# A Minibinder for Peptide Deformylase from *Treponema pallidum*

The target is peptide deformylase from *Treponema pallidum*, an enzyme family that trims the formyl group from newly made bacterial proteins. The binder is a chain of 63 residues. Every structure and every outcome below comes from computation, not from an experiment.

Target sequence: MELKFLGEPCLTTVSEPVSEVDEQLRAFISGMFRVMRGAGGVGLAAPQVGRTVRVFVVDVEHHVRAFINPQITAASEEQSSYEEGCLSIPHIYERVLRPRRVSVQYLDENGKRCAVDADGILARVIQHEYDHLDGILFLDRIDEKRRDDALRRYAALRGTIR

Starting binder sequence: MDEKFEELFRKIGEVADKPLDQYTEEEIQRLAPMAIELTKDPELKKELKRAYKEKFGEEVLRI

Here is the predicted structure of the unmutated complex.
Amino acid sequence: MELKFLGEPCLTTVSEPVSEVDEQLRAFISGMFRVMRGAGGVGLAAPQVGRTVRVFVVDVEHHVRAFINPQITAASEEQSSYEEGCLSIPHIYERVLRPRRVSVQYLDENGKRCAVDADGILARVIQHEYDHLDGILFLDRIDEKRRDDALRRYAALRGTIR
Amino acid sequence: MDEKFEELFRKIGEVADKPLDQYTEEEIQRLAPMAIELTKDPELKKELKRAYKEKFGEEVLRI
Repeated sequence: MELKFLGEPCLTTVSEPVSEVDEQLRAFISGMFRVMRGAGGVGLAAPQVGRTVRVFVVDVEHHVRAFINPQITAASEEQSSYEEGCLSIPHIYERVLRPRRVSVQYLDENGKRCAVDADGILARVIQHEYDHLDGILFLDRIDEKRRDDALRRYAALRGTIR
Repeated sequence: MDEKFEELFRKIGEVADKPLDQYTEEEIQRLAPMAIELTKDPELKKELKRAYKEKFGEEVLRI
């Protein structure tokens, strides 16, 4: 299991729901936590490791959770602005406007139906990861000029950093 | 400039393409996480993250 980077088709593909929560899925989720933590991240979606299923994980502000078949059921009108980076687009940070709060329904790693009302950083990480399941990158949430500038910076960095 | 921010701005200067006085504050904030990520010394990296939070009021959010 290895991290995928901008340019891989899996990052722009809409992910499919998981049909069964089993031991194989739990082992996959454990691998996702390992990749996320090894890369120094606080969230990871399954497409970022090359698997287009509706699963993401978070480890932020002592919230350690796996989200299987998540659905955002509500989002606040109130917006929040914050600098975001993405494990799949190294070194690129941009300020992204998102709902401050979201409500999410999901299955946990035991197949149990769960719900969370999230705010602040947790809400932001959830929305960032949820977008990955729809093939949406955080650079798709900013205006076109800023996105194009960020992509040029990323391309230049890849040529330098290898 | 406060001493605790000197190292952060020095590291930002190492990744910048021009003198820092030619950047906006927003541009500096976007460059800072890159400079922190490229810093290899783990203890210095922790200090830089702390300085970033104090300077900009936000965590470096690597998602």

## The site

Q: Where does the starting binder sit on the target?

A: It meets the target with two segments. The first is its second helix, where Gln29, Arg30, Pro33, Met34, Glu37 and Leu38 face the target's Glu83, Glu94 and Arg95 strands and its His91–Tyr93 loop. The second is the tail, Glu58 to Ile63. It runs past the target's Tyr82 and Gly85–Leu87, ending near Val125, His128 and Glu129 on a target helix. The surface is mixed: acidic at Glu83 and Glu94, basic at Arg95, Arg146 and Arg153, and greasy or aromatic elsewhere.

## The variants

### Q29H + R30W + L38K

Q: All three substitutions are on the binder's second helix. Gln29 rests on the target's Glu83 and hydrogen-bonds to Arg95, Arg30 lies along Glu94 but close to Arg146 and Arg153, and Leu38 covers His91. Is the variant a poorer binder of the target than the running best?

A: Yes, it is predicted to be much poorer, so the starting design remains the parent. The model settles on no reliable placement for the new side chains. Lys38 puts a charge where a greasy leucine sat, which may contribute.

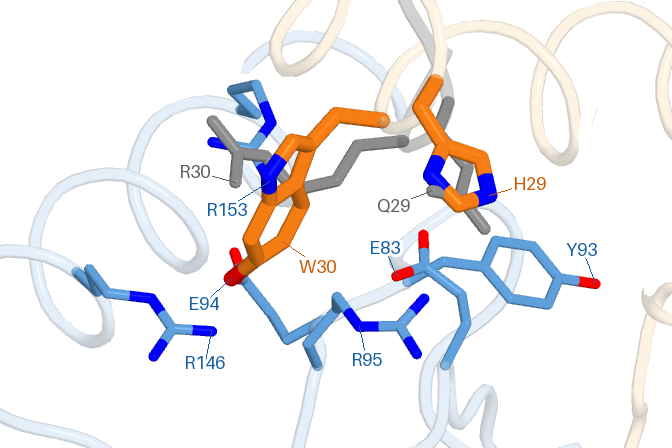
Q29H and R30W near the target's Glu83, Glu94 and Arg95, with old side chains gray, new ones orange and target residues blue. The close-ups each come from a single predicted structure, whose polar contacts are dashed; some don't hold up in repeat predictions, and the text doesn't count them.

### M34L + Y52H + L61F

Q: Met34 lies against the target's His91 and Leu157, and Tyr52, on the third helix, only grazes Glu83. Leu61 in the tail sits on Tyr82, Ile121 and Arg124 and pairs backbone to backbone with Gly85. I need a binder at least as good as the running best. Does this variant clear that bar?

A: No, it is predicted to fall far short, and the parent stays. The new contacts cannot be read with confidence. Phenylalanine is bulkier than leucine and may not fit at position 61, but the three substitutions are not separated.

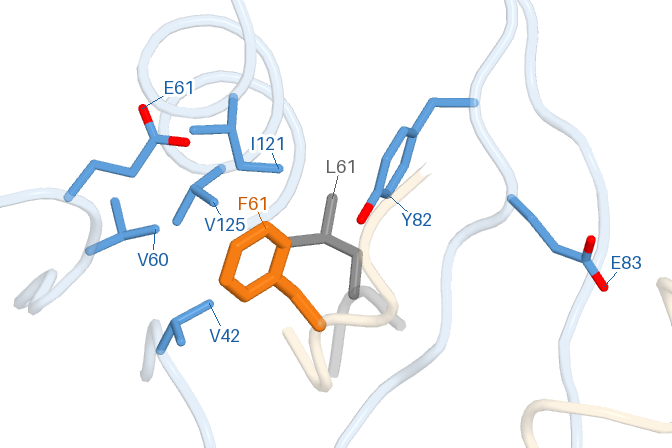
L61F near the target's Tyr82, Ile121 and Val125.

### I28L + R30K

Q: Ile28 has no lasting contact with the target. Arg30 lies along Glu94, with the like-charged Arg146 and Arg153 close by. Say whether I28L + R30K raises binding.

A: It does, by a plain margin in the predictions, and this variant becomes the parent. Lys30 still lies along Glu94 and now forms a salt bridge with it, though both arginines remain near. The binder's Glu58 also gains a side-chain hydrogen bond to the backbone of Glu83. The new salt bridge is the likeliest reason, since Leu28 touches nothing steadily.

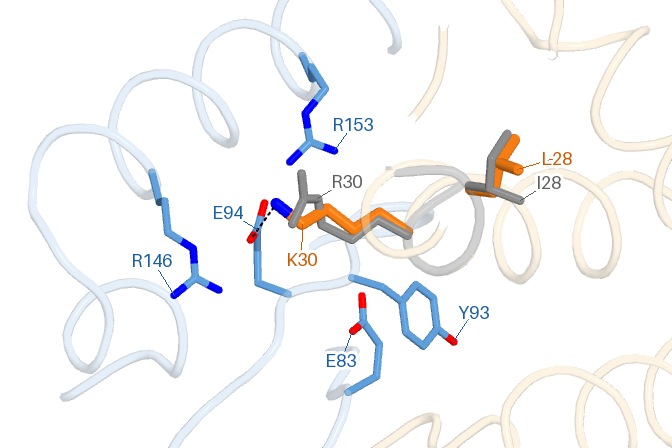
I28L and R30K near the target's Glu83, Glu94, Arg146 and Arg153.

### V60F + R62L

Q: Both residues are in the tail. Val60 rests on the target's Tyr93. Arg62 hydrogen-bonds through its side chain to the backbone of Ala39, covers Leu87 and pairs backbone to backbone with Val42. Gain, loss or no change?

A: Loss, and a large one as predicted; the parent is kept. Phe60 reaches Glu83 as well as Tyr93, while Leu62 keeps the Val42 pairing and rests on Gly41, Cys86 and Leu87. Elsewhere, Gln29 loses its hydrogen bond to Arg95 and Lys30 no longer lies along Glu94. The extra bulk of phenylalanine may disturb its neighbors.

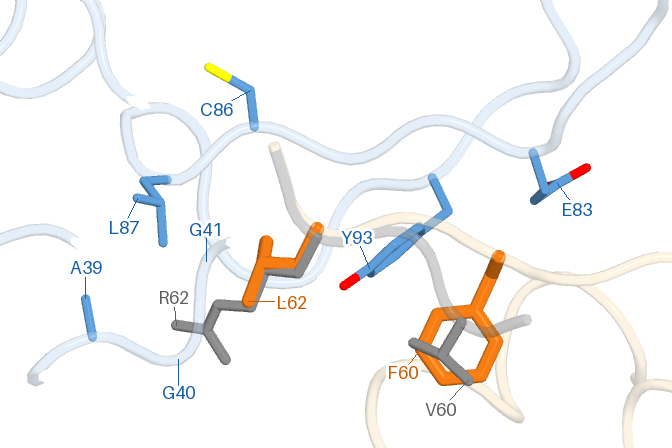
V60F and R62L near the target's Gly41, Glu83, Cys86, Leu87 and Tyr93.

### V15I + D17E + R62L

Q: Val15, on the first helix, and Asp17, in the loop after it, have no steady contact with the target. Arg62 holds the Ala39 backbone, Leu87 and Val42 as before. Is this variant a poorer binder than the parent?

A: Yes, plainly poorer by prediction, so nothing is carried forward. Leu62 gives up the hydrogen bond to Ala39 but lies against Gly41, Gly85, Cys86 and Leu87, and its backbone pairing survives. Ile15 and Glu17 still touch nothing steadily. These contacts do not explain the drop.

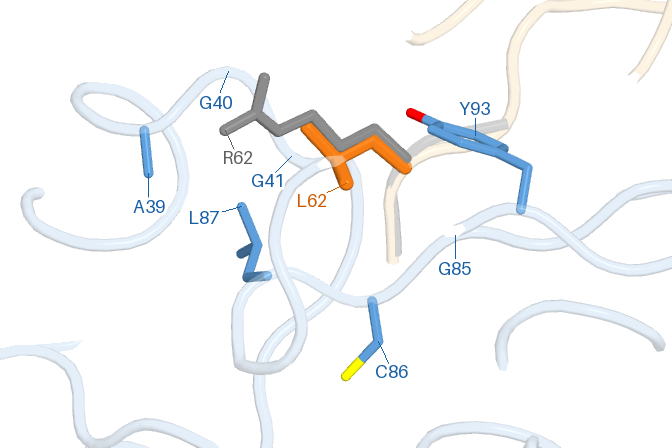
R62L near the target's Ala39, Gly41, Gly85, Cys86 and Leu87.

### M34Y + L61F + R62Y

Q: Met34 covers the target's His91 and Leu157, Leu61 sits among Tyr82, Ile121 and Arg124, and Arg62 holds the Ala39 backbone and Leu87. I need at least the parent's binding. Does this variant deliver it?

A: No, it is expected to fall far short, and the parent stands. No dependable contacts can be described for the new residues. Aromatic rings in place of Met34 and Leu61 may simply be too bulky, though the variant cannot say which substitution does the harm.

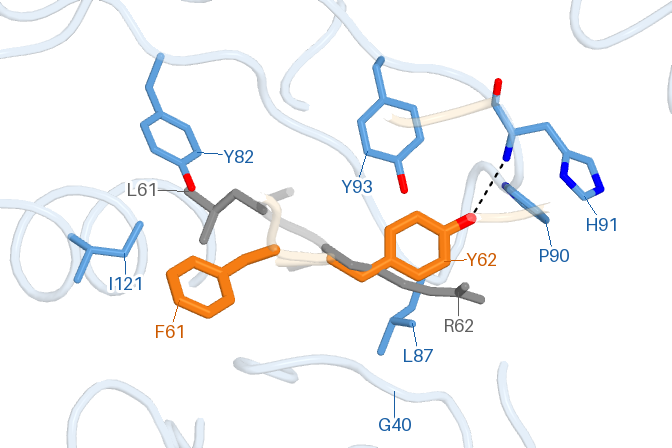
L61F and R62Y near the target's Gly40, Tyr82, Leu87 and Ile121.

### E37D + E58D + E59Q

Q: Glu37 hydrogen-bonds to the side chains of the target's His91 and Tyr93 and to the backbone of His91. Glu58 forms a salt bridge with Arg95, bonds to the Glu83 backbone and rests on Tyr82. Glu59 hydrogen-bonds to Tyr82 through its own backbone. Say whether the three substitutions raise binding.

A: They don't; predicted binding drops sharply, and the parent remains. Asp37 keeps its side-chain partners but loses the His91 backbone. Asp58 merely brushes Tyr82, and Gln59 loses its hydrogen bond. Aspartate is shorter than glutamate, so its acid group probably reaches less well.

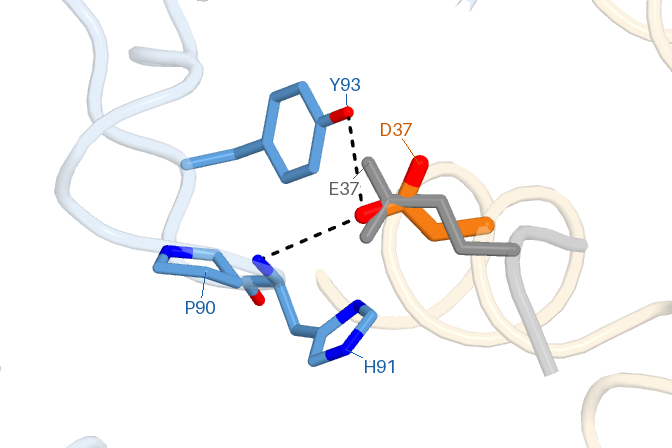
E37D near the target's Pro90, His91 and Tyr93.

### E37F + R62H

Q: Glu37 holds the target's His91 and Tyr93 by hydrogen bonds, and Arg62 reaches the Ala39 backbone and Leu87. Gain, loss or no change?

A: Loss, again large in the predictions, with the parent unchanged. The new side chains have no trustworthy placement. Phenylalanine's side chain cannot form the hydrogen bonds that glutamate made, which is a likely part of the cause.

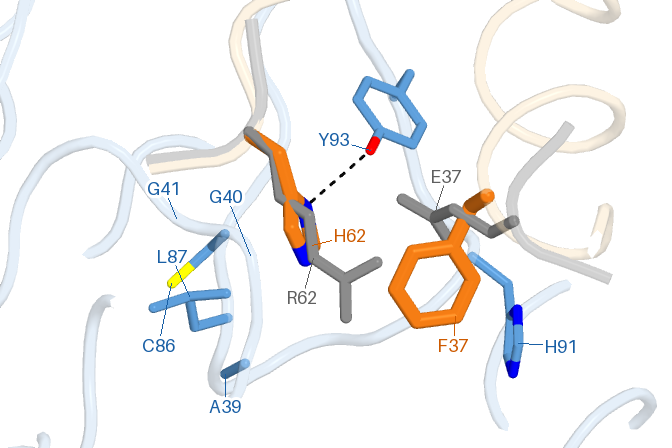
E37F and R62H near the target's Ala39, Leu87, His91 and Tyr93.

### E58L + E59Q + I63V

Q: Glu58 pairs with the target's Arg95, and Glu59 uses its backbone to bond Tyr82. Ile63, the last residue, nestles among Glu84, Val125, His128 and Glu129 and pairs backbone to backbone with Gly85 and Leu87. Does this make a poorer binder than the parent?

A: Yes, a far poorer one by prediction, and the parent is retained. The modelled contacts are too uncertain to describe. Leucine has no charge to offer Arg95, which probably hurts, but the effect of shortening Ile63 to valine is not isolated.

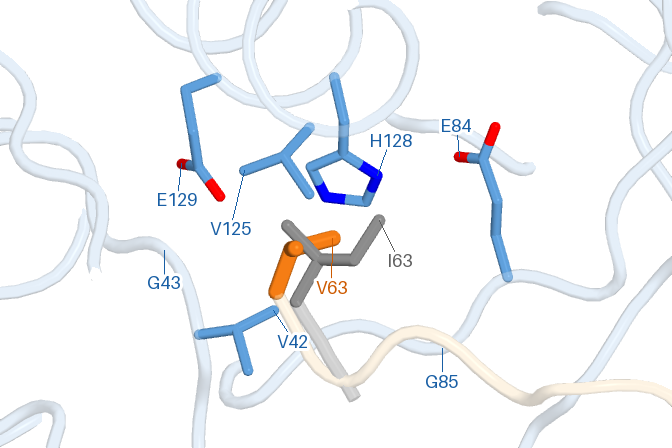
I63V near the target's Glu84, Val125, His128 and Glu129.

### E37A + E58A

Q: Two acids go at once: Glu37, bonded to the target's His91 and Tyr93, and Glu58, bridged to Arg95 and bonded to the Glu83 backbone. Does the variant at least match the parent?

A: No, it is predicted to be much weaker, so the parent holds. No new contacts can be assigned reliably. Alanine's side chain has neither charge nor hydrogen-bonding groups, so losing both sets of polar contacts is a reasonable explanation.

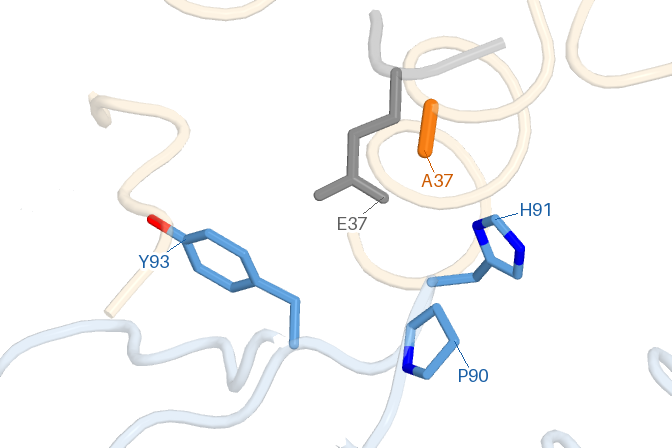
E37A near the target's Pro90, His91 and Tyr93.

### P33G + E59P + R62L

Q: Pro33 rests on the target's Tyr93 from the second helix. In the tail, Glu59 hydrogen-bonds to Tyr82 through its backbone, and Arg62 holds the Ala39 backbone and Leu87. Say whether this combination raises binding.

A: It does, by a large predicted margin, and it becomes the new parent. Gly33 only grazes Tyr93. Pro59 gives up the Tyr82 bond and rests on Ile121, and Leu62 spreads over Gly41, Gly85, Cys86 and Leu87. Nearby, Lys30 adds a salt bridge with Glu83 and is no longer crowded by Arg146 and Arg153. That better charge setting may help, but the credit cannot be divided among the three substitutions.

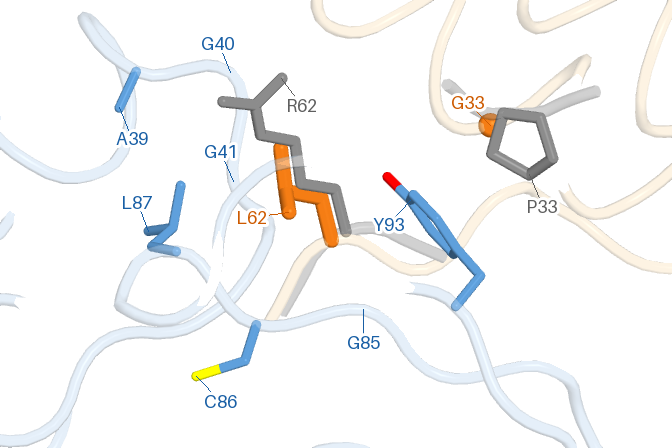
P33G and R62L near the target's Gly41, Gly85, Cys86, Leu87 and Tyr93.

### M34S + E37S

Q: Met34 covers the target's His91 and Leu157, and Glu37 bonds to His91 and Tyr93. Gain, loss or no change from two serines?

A: Loss, a plain one in the predictions, and the parent is kept. Ser34 bonds to the His91 backbone but leaves Leu157. Ser37 keeps its hydrogen bonds to His91 but loses Tyr93. Serine is small, so reduced coverage of the target is the likely reason.

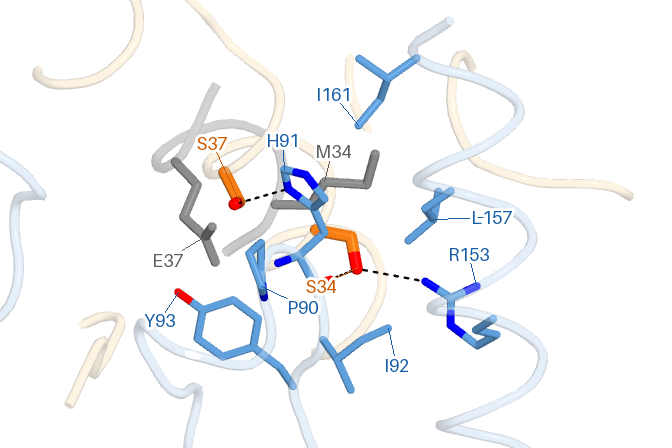
M34S and E37S near the target's His91, Tyr93 and Leu157.

### L62H + I63S

Q: Leu62 lies over the target's Gly41, Gly85, Cys86 and Leu87, and Ile63 fills the space by Glu84, Val125, His128 and Glu129. Is this variant a poorer binder than the parent?

A: Yes, much poorer as predicted; the parent stays. His62 keeps Cys86, Leu87 and the Val42 pairing. Ser63 gains hydrogen bonds, to Glu129, Gln48 and the Gly43 backbone, yet loses Val125 and the pairing with Leu87. Small, polar serine probably cannot replace isoleucine's greasy contact.

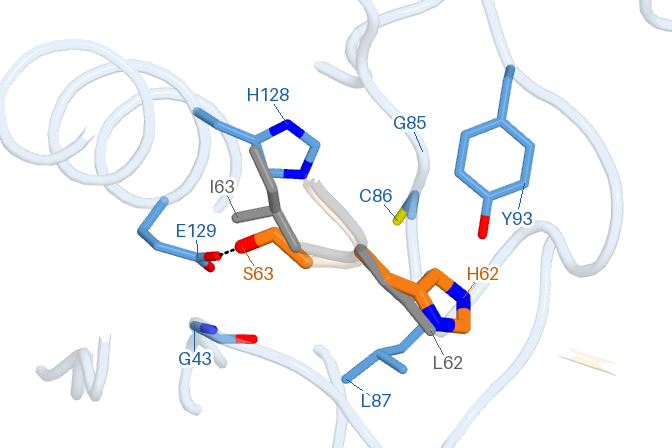
L62H and I63S near the target's Gly43, Cys86, Leu87, His128 and Glu129.

### G33H + E37F

Q: Gly33 just grazes the target's Tyr93, while Glu37 hydrogen-bonds to His91 and Tyr93. I need a binder no worse than the parent. Is this one?

A: No, it is predicted to be far worse, and the parent is unchanged. His33 does gain contact, bonding to Glu83 and resting on Tyr93. Phe37 lies on Pro90 and His91 but makes none of glutamate's hydrogen bonds, the likelier source of the loss.

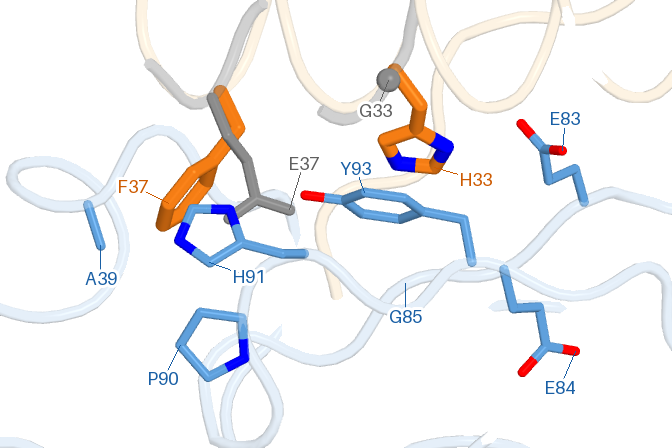
G33H and E37F near the target's Glu83, Pro90, His91 and Tyr93.

### E37K + E58Y

Q: Glu37 bonds to the target's His91 and Tyr93, and Glu58 bridges to Arg95. Say whether replacing both raises binding.

A: It doesn't; it lowers predicted binding by a wide margin, and the parent remains. The new contacts are not resolved. Neither replacement carries a negative charge, so the salt bridge with Arg95 cannot be remade at position 58, a probable factor.

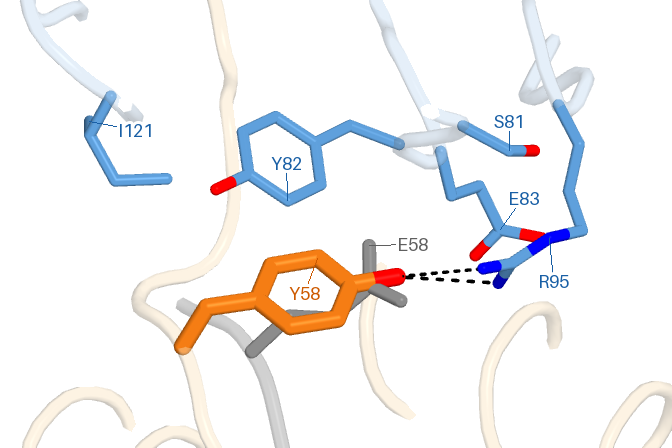
E58Y near the target's Tyr82, Glu83, Arg95 and Ile121.

### G33W + M34F + L61V

Q: Gly33 grazes the target's Tyr93, Met34 covers His91 and Leu157, and Leu61 rests on Tyr82 and Ile121. Gain, loss or no change?

A: Loss, and a large one by prediction, leaving the parent in place. The model gives no firm placement for the new residues. Tryptophan is vastly larger than glycine and may not fit against the target, but three substitutions at once keep the cause open.

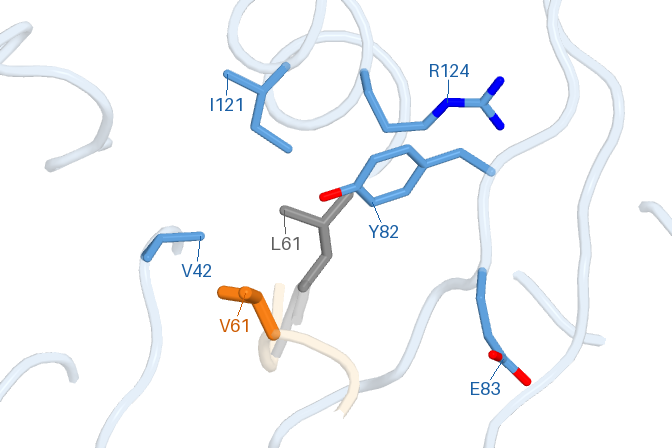
L61V near the target's Val42, Tyr82, Ile121 and Arg124.

### P59V + L62H + I63Q

Q: Three tail residues change: Pro59, resting on the target's Ile121; Leu62, spread over Gly41 to Leu87; and Ile63, set among Glu84, Val125, His128 and Glu129. Is the result a poorer binder than the parent?

A: Yes, far poorer in the predictions, so the parent carries on. Val59 bonds to Tyr82 through its backbone but leaves Ile121, and His62 keeps only Leu87 and the Val42 pairing. Gln63 bonds to His128 and Gln48 but loses Glu84 and Glu129. A polar side chain probably suits this greasy spot poorly.

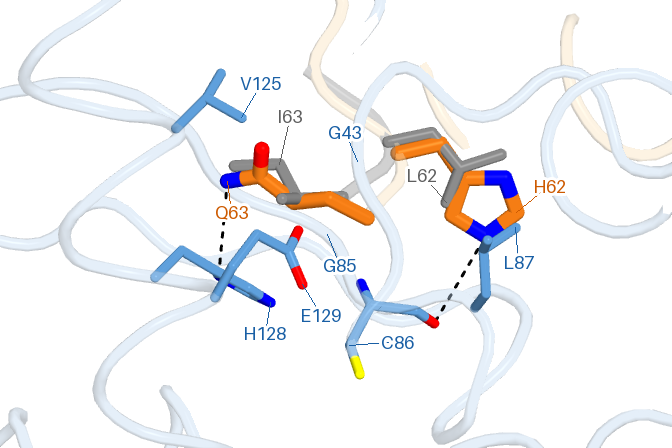
L62H and I63Q near the target's Gly43, Leu87, Val125 and His128.

### Q22E + P59E + L62R

Q: Gln22, in a loop, has no steady contact with the target. Pro59 rests on Ile121, and Leu62 covers Gly41, Gly85, Cys86 and Leu87. Does this variant match the parent or better it?

A: Neither; it is predicted to fall plainly short, and the parent stays. Glu59 regains the backbone bond to Tyr82, and Arg62 regains the Ala39 backbone but covers only Leu87. Lys30 loses its salt bridge with Glu83 and again sits near Arg146 and Arg153, where like charges should repel.

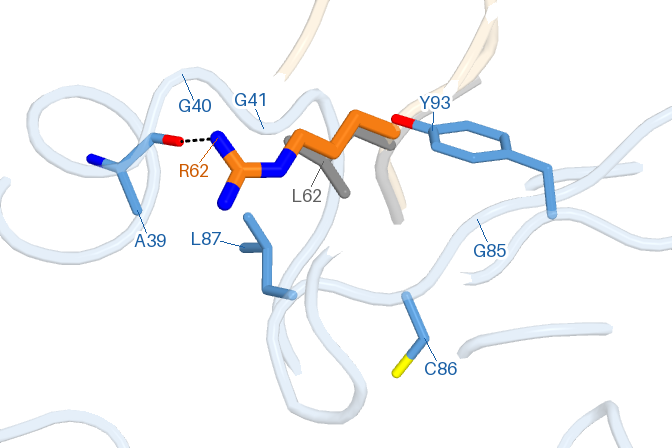
L62R near the target's Ala39, Gly41, Gly85, Cys86 and Leu87.

### K30E + I63T

Q: Lys30 forms salt bridges with the target's Glu83 and Glu94 and rests on Tyr93. Ile63 anchors the end of the tail by Val125 and His128. Say whether K30E + I63T raises binding.

A: It doesn't; predicted binding falls heavily, and the parent is kept. Glu30 now faces the like-charged Glu94, though it pairs with Arg153. Thr63 retains much of the contact and adds hydrogen bonds, but loses Glu84 and the pairing with Leu87. The reversed charge at position 30 is a likely contributor.

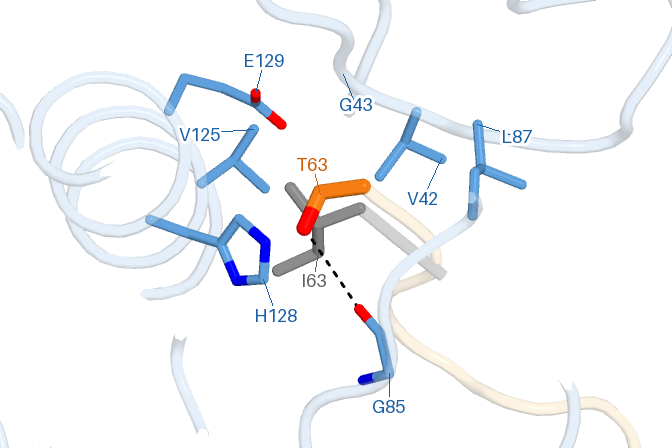
I63T near the target's Gly43, Gly85, Val125, His128 and Glu129.

## The final design

Q: Which design is the overall best?

A: The P33G + E59P + R62L variant, which also carries I28L + R30K. It is predicted to bind far better than the starting design.

Final binder sequence: MDEKFEELFRKIGEVADKPLDQYTEEELQKLAGMAIELTKDPELKKELKRAYKEKFGEPVLLI

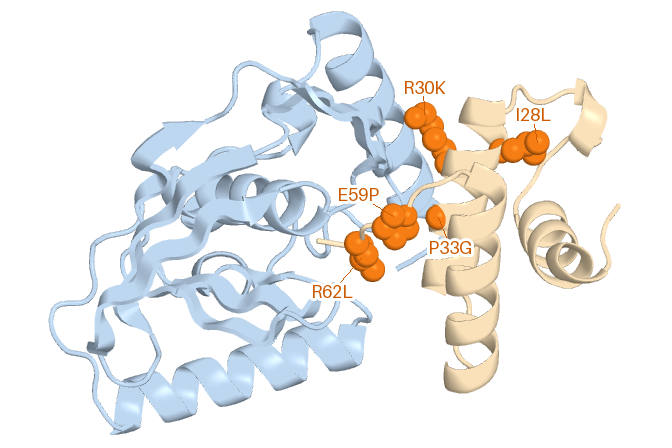
The whole final complex, with the target pale blue, the binder pale orange and the side chains that differ from the start shown as orange spheres.

## What this target wants from a binder

Q: Which helix positions carry the interface, and what do they need?

A: The predictions favor glutamate at position 37, facing the target's His91 and Tyr93. Aspartate, phenylalanine, alanine, serine and lysine all appear in weaker variants, though always beside other substitutions. Position 30 favors lysine, near Glu83 and Glu94; an acid there is best avoided. Methionine is favored at 34, over His91 and Leu157, and glycine at 33, where histidine and tryptophan come with large losses.

Q: And the tail?

A: Glutamate is favored at 58, where it can pair with Arg95. Leucine at 61 and isoleucine at 63 suit the greasy surroundings; larger or smaller replacements at 61, and smaller or polar ones at 63, go with large losses. Proline at 59 and leucine at 62 belong to the best design, but their separate effects are unknown, and leucine at 62 also occurs in weaker variants. Extra hydrogen bonds at the tail's end do not make up for lost greasy contact in these predictions.